The target is a DUF1236 domain-containing protein from an Alphaproteobacteria bacterium.

Target sequence: MRAAFSLAGLALLLGPAQAQDTKLTIQPGHGKVIQEYVVTERVQPVTVTIPLEIGATIPDGLKLAPVPLGMVAKVPEVRNYEYFVAGSKVVFVEPYTRKILQIVQ

Starting nanobody, numbered sequentially along the chain: EVQLQESGGGLVQAGGSLRLSCAASGSPISGSDAGWYRQAPGKQREVVAVIFSNGSLFYVDSVKGRFTISRDNAKNTVYLQMNSLKPEDTAVYYCNVEFRRGELKQEWGKGTLVTVSS

Co-folded model of the target and the binder:
């Protein structure tokens, strides 16, 4: 097999992420950018029945979305996470663990 | 139903080139923002490049000058031209398209594997 190194290396290492963030720091001023973006883009809020706090696990029934591409360019620290809006809060979530990394209000 | 299908991944030696395609079905991509993401072994998924509906582009620093994102509305397809490939570019590459119909709707592809050997 002439492609043996590709089979042994990459395919075996592409399982679920092994280094996953537990905390996210929003840089100064970026909280306002995030809030303005979700208002301008009319992001649909979800109703949440669980307490929202950093480290809480989001139940599978609550649909998460990738951070919108317009936000990716303006707020680079959030660009690789998922999110939802609840009331006035924008909640950022680690996509594999579904744990809350940060809440922007 | 909207579906995204990536293609064009494969094995290439360092310094080589690949062109990835993301063909959309079920809705036109004209007027949509689109992006490429990648996930390398043992790392978090990361954004690579974005093409906005107005034609503006965004690239992460590690690919700037080497990768080019583009769109062909007639073929309903988003492309990623990857030149001067490095082993660090080895990853599964994913396409994401944001459709806007009153509210934002985001669709993901299933990914295509790129392996860059030294």
């Amino acid at each position: 097999m002439r492609a043996a190194f590709s089979l042994a290396g990459l395919a075996l290492l592409l399982g679920p992420a092994q280094a996953q963030d537990t905390k996210l720091t929003i840089q100064p001023g970026h909280g306002k950018v995030i809030q303005e973006y979700v208002v301008t883009e009319r992001v649909q809020p979800v109703t949440v029945t669980i307490p929202l706090e950093i480290g809480a696990t989001i139940p599978d029934g609550l649909k998460l979305a990738p951070v919108p591409l317009g936000m990716v360019a303006k707020v680079p620290e959030v660009r690789n996470y998922e999110y939802f809006v609840a009331g006035s809060k924008v909640v950022f979530v680690e996509p594999y663990t579904r744990k809350i990394l940060q809440i922007v209000q | 139903e909207v579906q995204l299908q990536e293609s064009g991944g494969g094995l290439v030696q360092a310094g080589g080139s690949l062109r990835l395609s993301c063909a959309a079905s079920g809705s036109p991509i004209s007027g949509s923002d689109a992006g490429w993401y990648r996930q390398a072994p043992g790392k978090q998924r990361e954004v690579v490049a974005v093409i906005f509906s107005n034609g503006s582009l965004f690239y992460v620093d590690s690919v700037k000058g080497r990768f080019t994102i583009s769109r062909d509305n007639a073929k309903n397809t988003v492309y990623l031209q990857m030149n001067s490939l490095k082993p660090e570019d080895t990853a599964v590459y994913y396409c994401n398209v944001e459709f806007r119909r009153g509210e934002l709707k985001q669709e993901w592809g299933k990914g295509t594997l790129v392996t860059v050997s030294s």

All structures, and all judgments of whether a mutation helped or hurt binding, were computed rather than measured.

## Phe58Tyr and Arg100Gly

The first variant, Phe58Tyr in CDR2 with Arg100Gly in CDR3, ranked worse than the starting nanobody, which remained the baseline. Phe58 had lain against Val72 and Ala73 on a target helix, whereas the tyrosine kept only Val72. Glycine gave up the salt bridge from Arg100 to target Glu41, and the pose shifted. Either loss could have mattered.

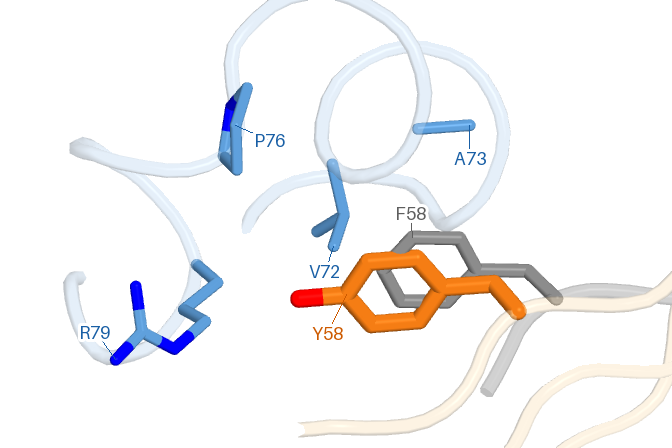
Phe58Tyr near target Val72, Ala73, Pro76 and Arg79, with the old side chain gray, the new one orange and target residues blue. Throughout, dashed lines are the polar contacts of just the one model drawn; the text goes by what most predictions agree on, which may be fewer bonds.

## Phe58Ile and Glu98Lys

With Phe58Ile and Glu98Lys, computed binding fell sharply, and the nanobody could not be placed reliably. Glu98, in CDR3, had rested on target Pro68 and Leu69 and hydrogen-bonded to the Leu69 backbone. Lysine cannot accept a hydrogen bond from a backbone NH, and isoleucine lacks the broad face of Phe58, so both were plausible culprits.

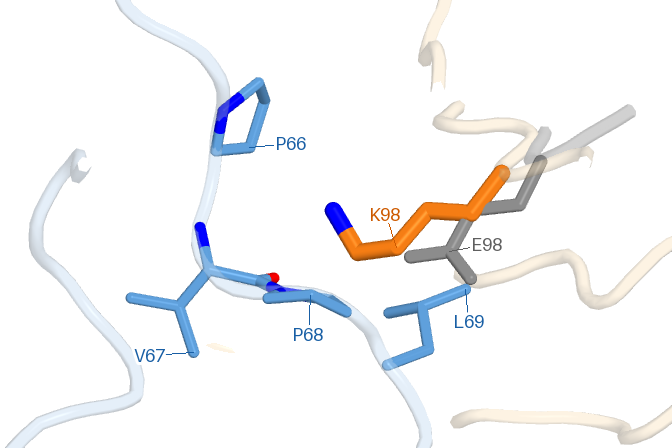
Glu98Lys laid onto the baseline pose, beside target Pro66, Val67, Pro68 and Leu69.

## Asn96Trp and Arg100Thr

The CDR3 pair Asn96Trp and Arg100Thr was predicted to be neutral and was not kept. Tryptophan settled against target Pro66 and Leu69, which asparagine had only grazed, and binder Glu98 gained a hydrogen bond to the target's Gly70 backbone. Threonine reduced the salt bridge with target Glu41 to a hydrogen bond. The gains and the loss may have cancelled.

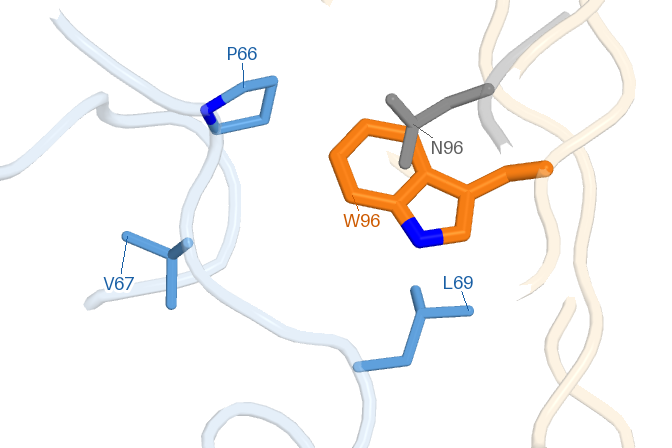
Asn96Trp next to target Pro66, Val67 and Leu69.

## Ala34Asn and Arg100Tyr

Combining Ala34Asn in CDR1 with Arg100Tyr lowered computed binding. Tyrosine exchanged the salt bridge to target Glu41 for a hydrogen bond to target Tyr37. Residue 34 stayed at the margin of target Leu69, but its neighbor Asp33 lost contact with that leucine, perhaps because the larger asparagine disturbed CDR1. A new contact between binder Gln44 and target Ala19 evidently did not compensate.

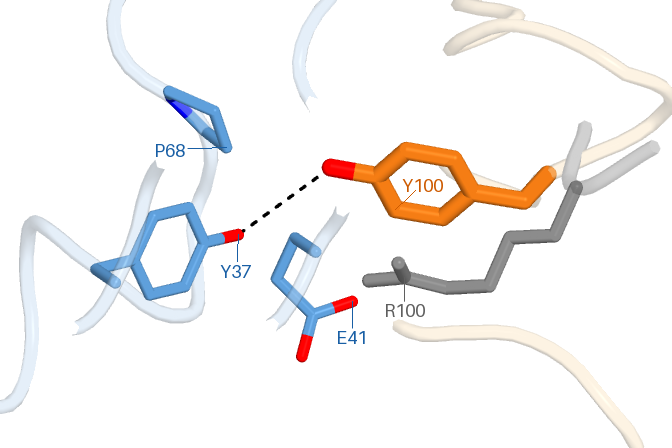
Arg100Tyr with target Tyr37, Glu41 and Pro68.

## Asn54Gly and Glu98Gln

Asn54Gly in CDR2, together with Glu98Gln, ranked better and became the baseline. Residue 54 had no lasting target contact in either form. Gln98 kept the glutamate's contacts with target Pro68 and Leu69 and added a hydrogen bond to the Val67 backbone. An amide can donate as well as accept, which suits an exposed stretch of main chain and makes this the likelier cause.

The pose also shifted. Framework Gln44 and the Arg45 backbone gained hydrogen bonds to target Arg79, and that backbone also reached target Asn80. Meanwhile binder Val47 let go of both residues, and Phe58 left target Val72.

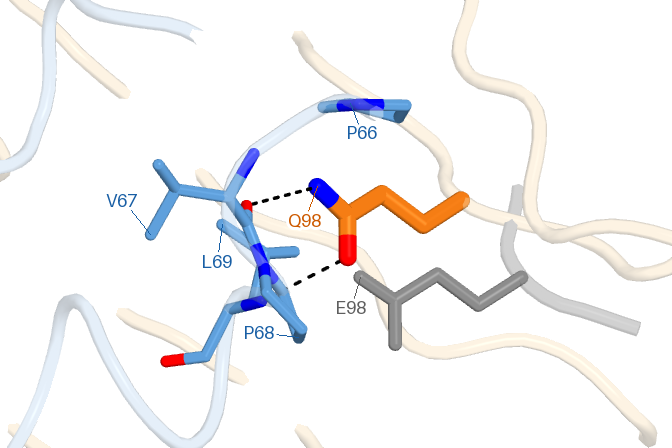
Glu98Gln alongside target Pro66, Val67, Pro68 and Leu69.

## Val50Trp and Phe58Tyr

Two CDR2 mutations, Val50Trp and Phe58Tyr, were predicted to be strongly deleterious, leaving no dependable model of the complex. Val50 had sat against target Leu69, and Phe58 against Ala73. Tryptophan probably crowded the leucine, although Tyr58 had already appeared in a poorer variant and may have contributed.

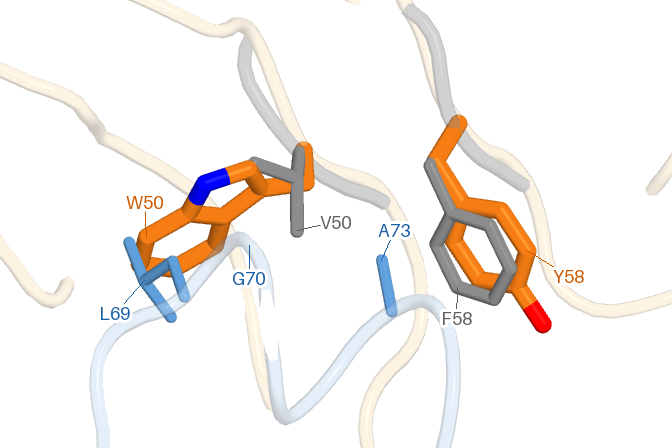
Val50Trp and Phe58Tyr laid onto the baseline pose, with target Leu69, Gly70 and Ala73.

## Glu103Gln and Leu104Asp

The variant carrying Glu103Gln and Leu104Asp in CDR3 ranked far worse, and its docking was uncertain. In the baseline, Glu103 formed a salt bridge with target Lys63, while Leu104 covered Pro66 and Pro68 in the same target loop. The mutations removed the lysine's charged partner and set a carboxylate where nonpolar proline rings had been covered, both likely to be costly.

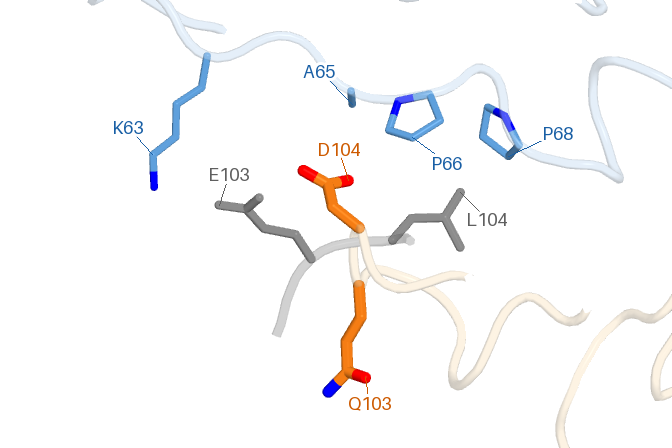
Glu103Gln and Leu104Asp near target Lys63, Ala65, Pro66 and Pro68.

## Ala34Thr and Leu104Val

Computed binding went down with Ala34Thr and Leu104Val. Threonine, like alanine, only skimmed target Leu69. Valine lost target Pro68 and merely brushed Pro66, suggesting that a nonpolar side chain at 104 also needed leucine's reach. An effect of Thr34 on CDR1 could not be excluded.

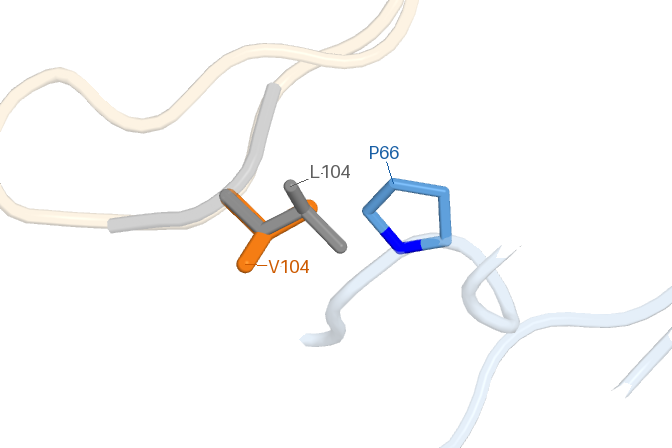
Leu104Val beside target Pro66, with the old binder laid onto the new pose.

## Glu103Tyr and Leu104Val

Pairing Glu103Tyr with Leu104Val gave a much worse ranking and no trustworthy pose. Tyrosine could not replace the salt bridge to target Lys63, and valine again shortened the side chain facing the target prolines. The previous variant had suffered less with the same valine, which hinted that Glu103 mattered, though that variant also differed at 34.

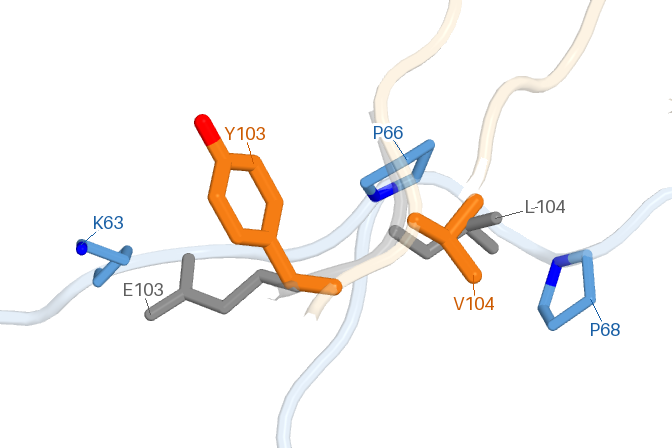
Glu103Tyr and Leu104Val laid onto the baseline pose, facing target Lys63, Pro66 and Pro68.

## Asp33Gly and Gly35Asp

In CDR1, Asp33Gly with Gly35Asp caused a large drop in predicted binding, and no convincing complex emerged. Asp33 had leaned on target Leu69, with Gly35 just within reach of it. The pair removed one contacting side chain and introduced a charge near the leucine, where there may have been little room or water to accommodate it.

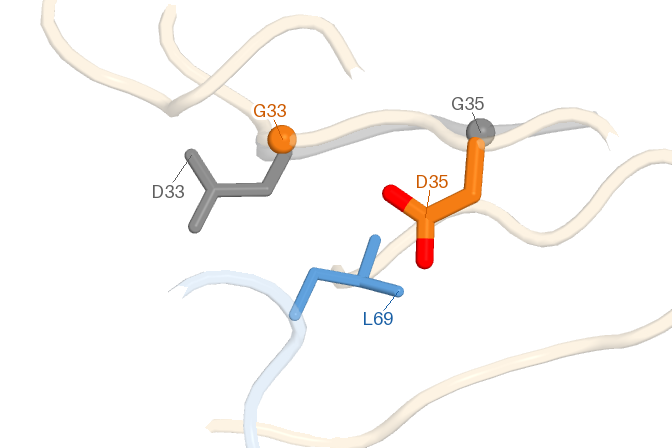
Asp33Gly and Gly35Asp laid onto the baseline pose around target Leu69.

## Leu57Ala and Lys105Arg

Leu57Ala in CDR2 and Lys105Arg in CDR3 were together predicted to be beneficial, and both were carried forward. Neither leucine nor alanine at 57 engaged the target steadily, and arginine, like lysine, only glanced off target Pro66. The pose shifted, but these contacts did not explain the gain.

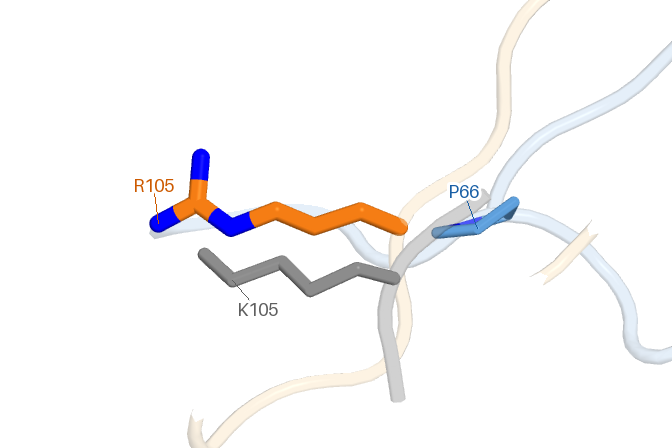
Lys105Arg near target Pro66.

## Val50Tyr and Phe52Asp

Against the new baseline, Val50Tyr with Phe52Asp ranked far worse, with no well-defined placement. Val50 had met target Leu69, and Phe52 had covered Leu69 and Gly70. A helical glycine leaves a flat patch that an aromatic ring can lie against and aspartate would cover poorly. Tyrosine at 50 may also have been too bulky.

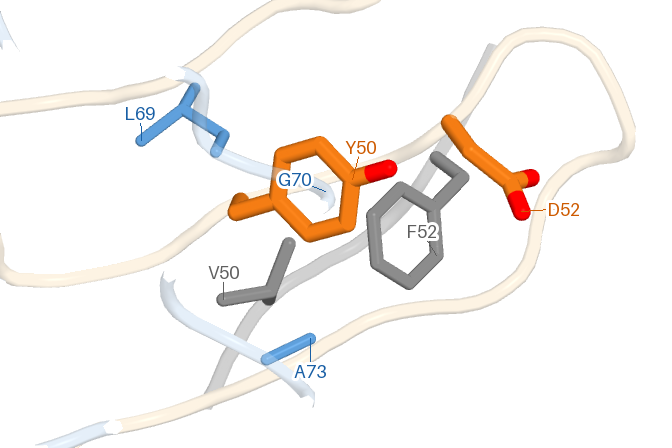
Val50Tyr and Phe52Asp by target Leu69, Gly70 and Ala73.

## Val50Ser and Asn96His

Predicted binding dropped steeply with Val50Ser and Asn96His, and the model of the complex became unreliable. Serine put a small polar group where valine had met target Leu69, and histidine enlarged a residue at that leucine's edge. Since tryptophan had been accommodated at 96 in an earlier background, the lost nonpolar contact at 50 seemed the stronger suspect.

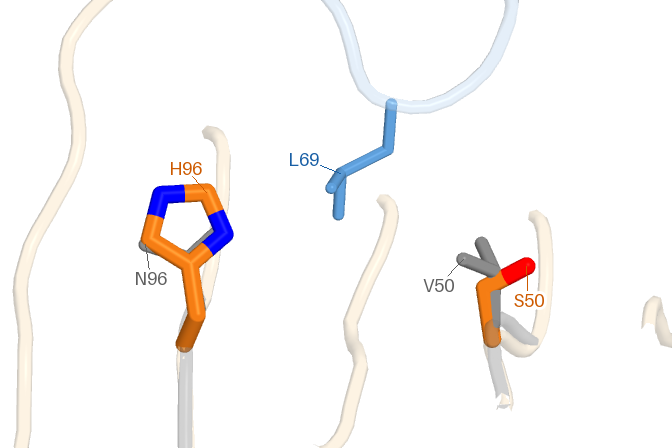
Val50Ser and Asn96His laid onto the baseline pose, with target Leu69.

## Ala34Asn and Gln98Glu

Ala34Asn combined with the reversion Gln98Glu was strongly deleterious in the prediction, and the nanobody took up a different pose. Residue 34 remained peripheral to target Leu69. Glutamate retained the contacts with target Pro68 and Leu69 but lost the hydrogen bond to the Val67 backbone. That supported the value of an amide at 98, although Asn34 had also featured in an earlier decline.

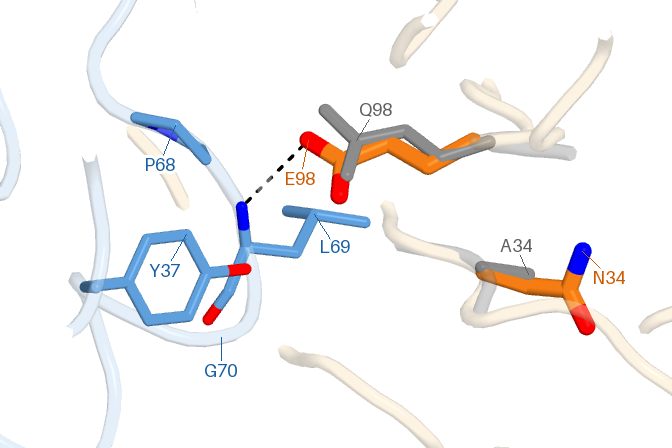
Ala34Asn and Gln98Glu with target Tyr37, Pro68, Leu69 and Gly70, the old binder laid onto the new pose.

## Asp33Met and Ala34Pro

The adjacent mutations Asp33Met and Ala34Pro ranked much worse and yielded no credible docking. Methionine could in principle have taken over the aspartate's contact with target Leu69. Proline, however, removes a backbone NH and restricts the chain, so it may have distorted the end of CDR1. The two effects could not be separated.

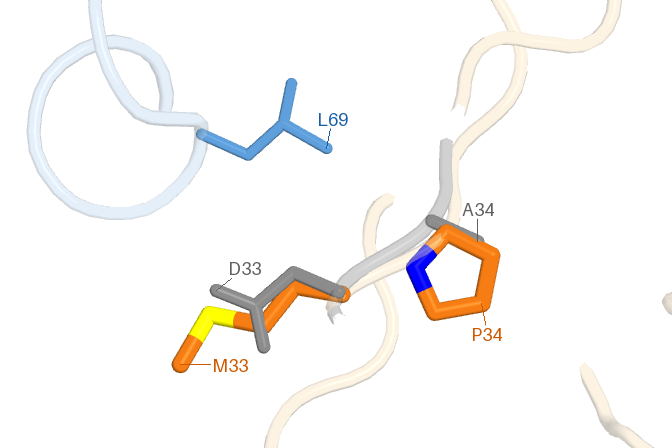
Asp33Met and Ala34Pro laid onto the baseline pose near target Leu69.

## Arg100Tyr and Gln106Ser

With Arg100Tyr and Gln106Ser in CDR3, computed binding went up, and this variant became the baseline. Arg100 no longer had a stable target partner, so tyrosine, which found none either, cost no salt bridge as it had earlier. Serine preserved the glutamine's contact with target Pro66. The new contacts lay in the framework, where binder Tyr37 and Val47 closed against target Arg79, suggesting an indirect benefit that could not be assigned to either mutation.

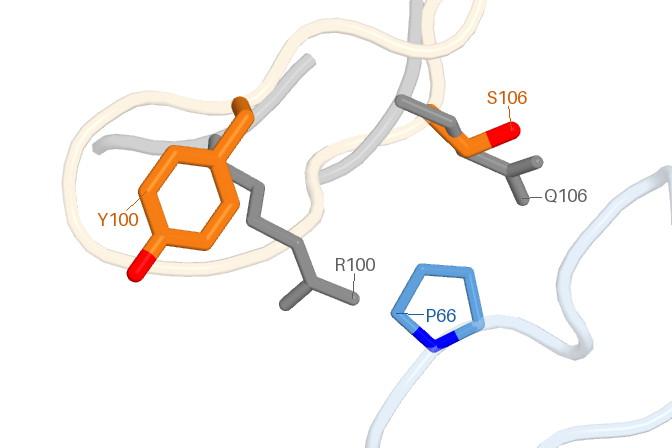
Arg100Tyr and Gln106Ser, with target Pro66.

## Phe52Ala and Leu104Tyr

Phe52Ala plus Leu104Tyr ranked far below the baseline, and the binding mode was left unresolved. Alanine removed the ring that had lain over target Gly70. Tyrosine put a longer, stiffer side chain where leucine had fitted target Pro66 and Pro68. Either could have spoiled the fit.

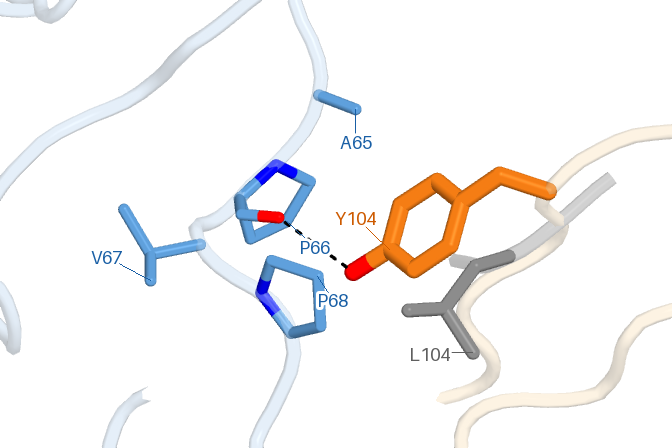
Leu104Tyr beside target Ala65, Pro66, Val67 and Pro68.

## Glu103Ala and Leu104Ser

Glu103Ala and Leu104Ser brought a large fall in computed binding. Alanine lost both the salt bridge and the close packing with target Lys63, while serine left Pro68 and made only slight contact with Ala65 and Pro66. In the framework, Gln44 lost its hydrogen bond to target Asp21 and Val47 parted from target Arg79, as though loosening CDR3 had unsettled the wider interface.

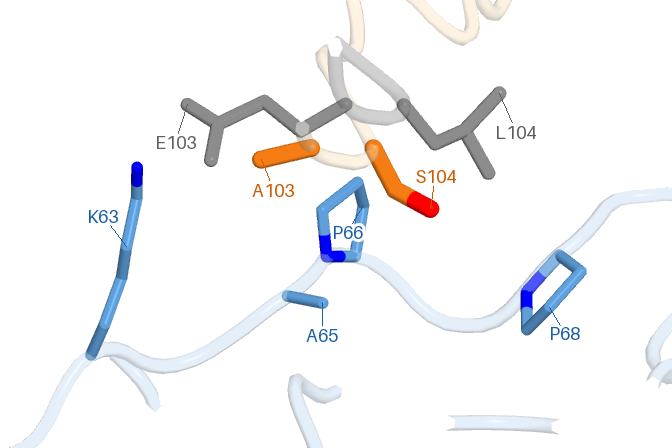
Glu103Ala and Leu104Ser with target Lys63, Ala65, Pro66 and Pro68.

## The resulting design

The best design carried Asn54Gly, Leu57Ala, Glu98Gln, Arg100Tyr, Lys105Arg and Gln106Ser. It ranked far better than the start, and its interface was predicted with confidence.

Final sequence: EVQLQESGGGLVQAGGSLRLSCAASGSPISGSDAGWYRQAPGKQREVVAVIFSGGSAFYVDSVKGRFTISRDNAKNTVYLQMNSLKPEDTAVYYCNVQFYRGELRSEWGKGTLVTVSS

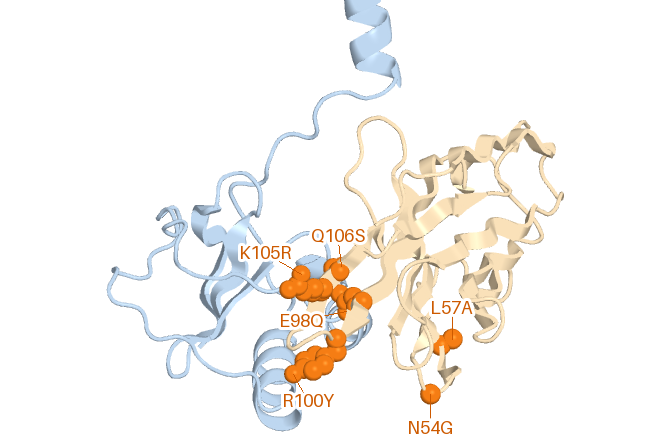
The final complex, with the target pale blue, the binder pale orange and side chains that differ from the start as orange spheres.

## What the target wants from a binder

The predictions favored a close, largely nonpolar fit around target Pro66 through Ala73. Target Leu69 was central, met by binder Asp33, Tyr37, Val50 and Gln98. The preferred side chains were a compact hydrophobic one at binder position 50, phenylalanines at 52 and 58 over target Gly70 and Ala73, and leucine at 104 across the two prolines, with serine sufficient at 106.

The favored polar partners were a neutral amide at binder position 98, bonding to the backbone of target Val67 and Leu69, and glutamate at 103 opposite target Lys63. Framework Tyr37 and Gln44 through Val47, which were never mutated, supplied a further patch centered on target Arg79 and Asn80. Position 100 appeared free to vary once its salt bridge had gone.

The predictions argued against a charge at 98, loss of the acid at 103, aromatic or small polar residues at 50, replacing the phenylalanines or Leu104, and altering CDR1 positions 33 to 35. Because every variant carried two mutations, these preferences are inferences from recurring patterns rather than isolated effects.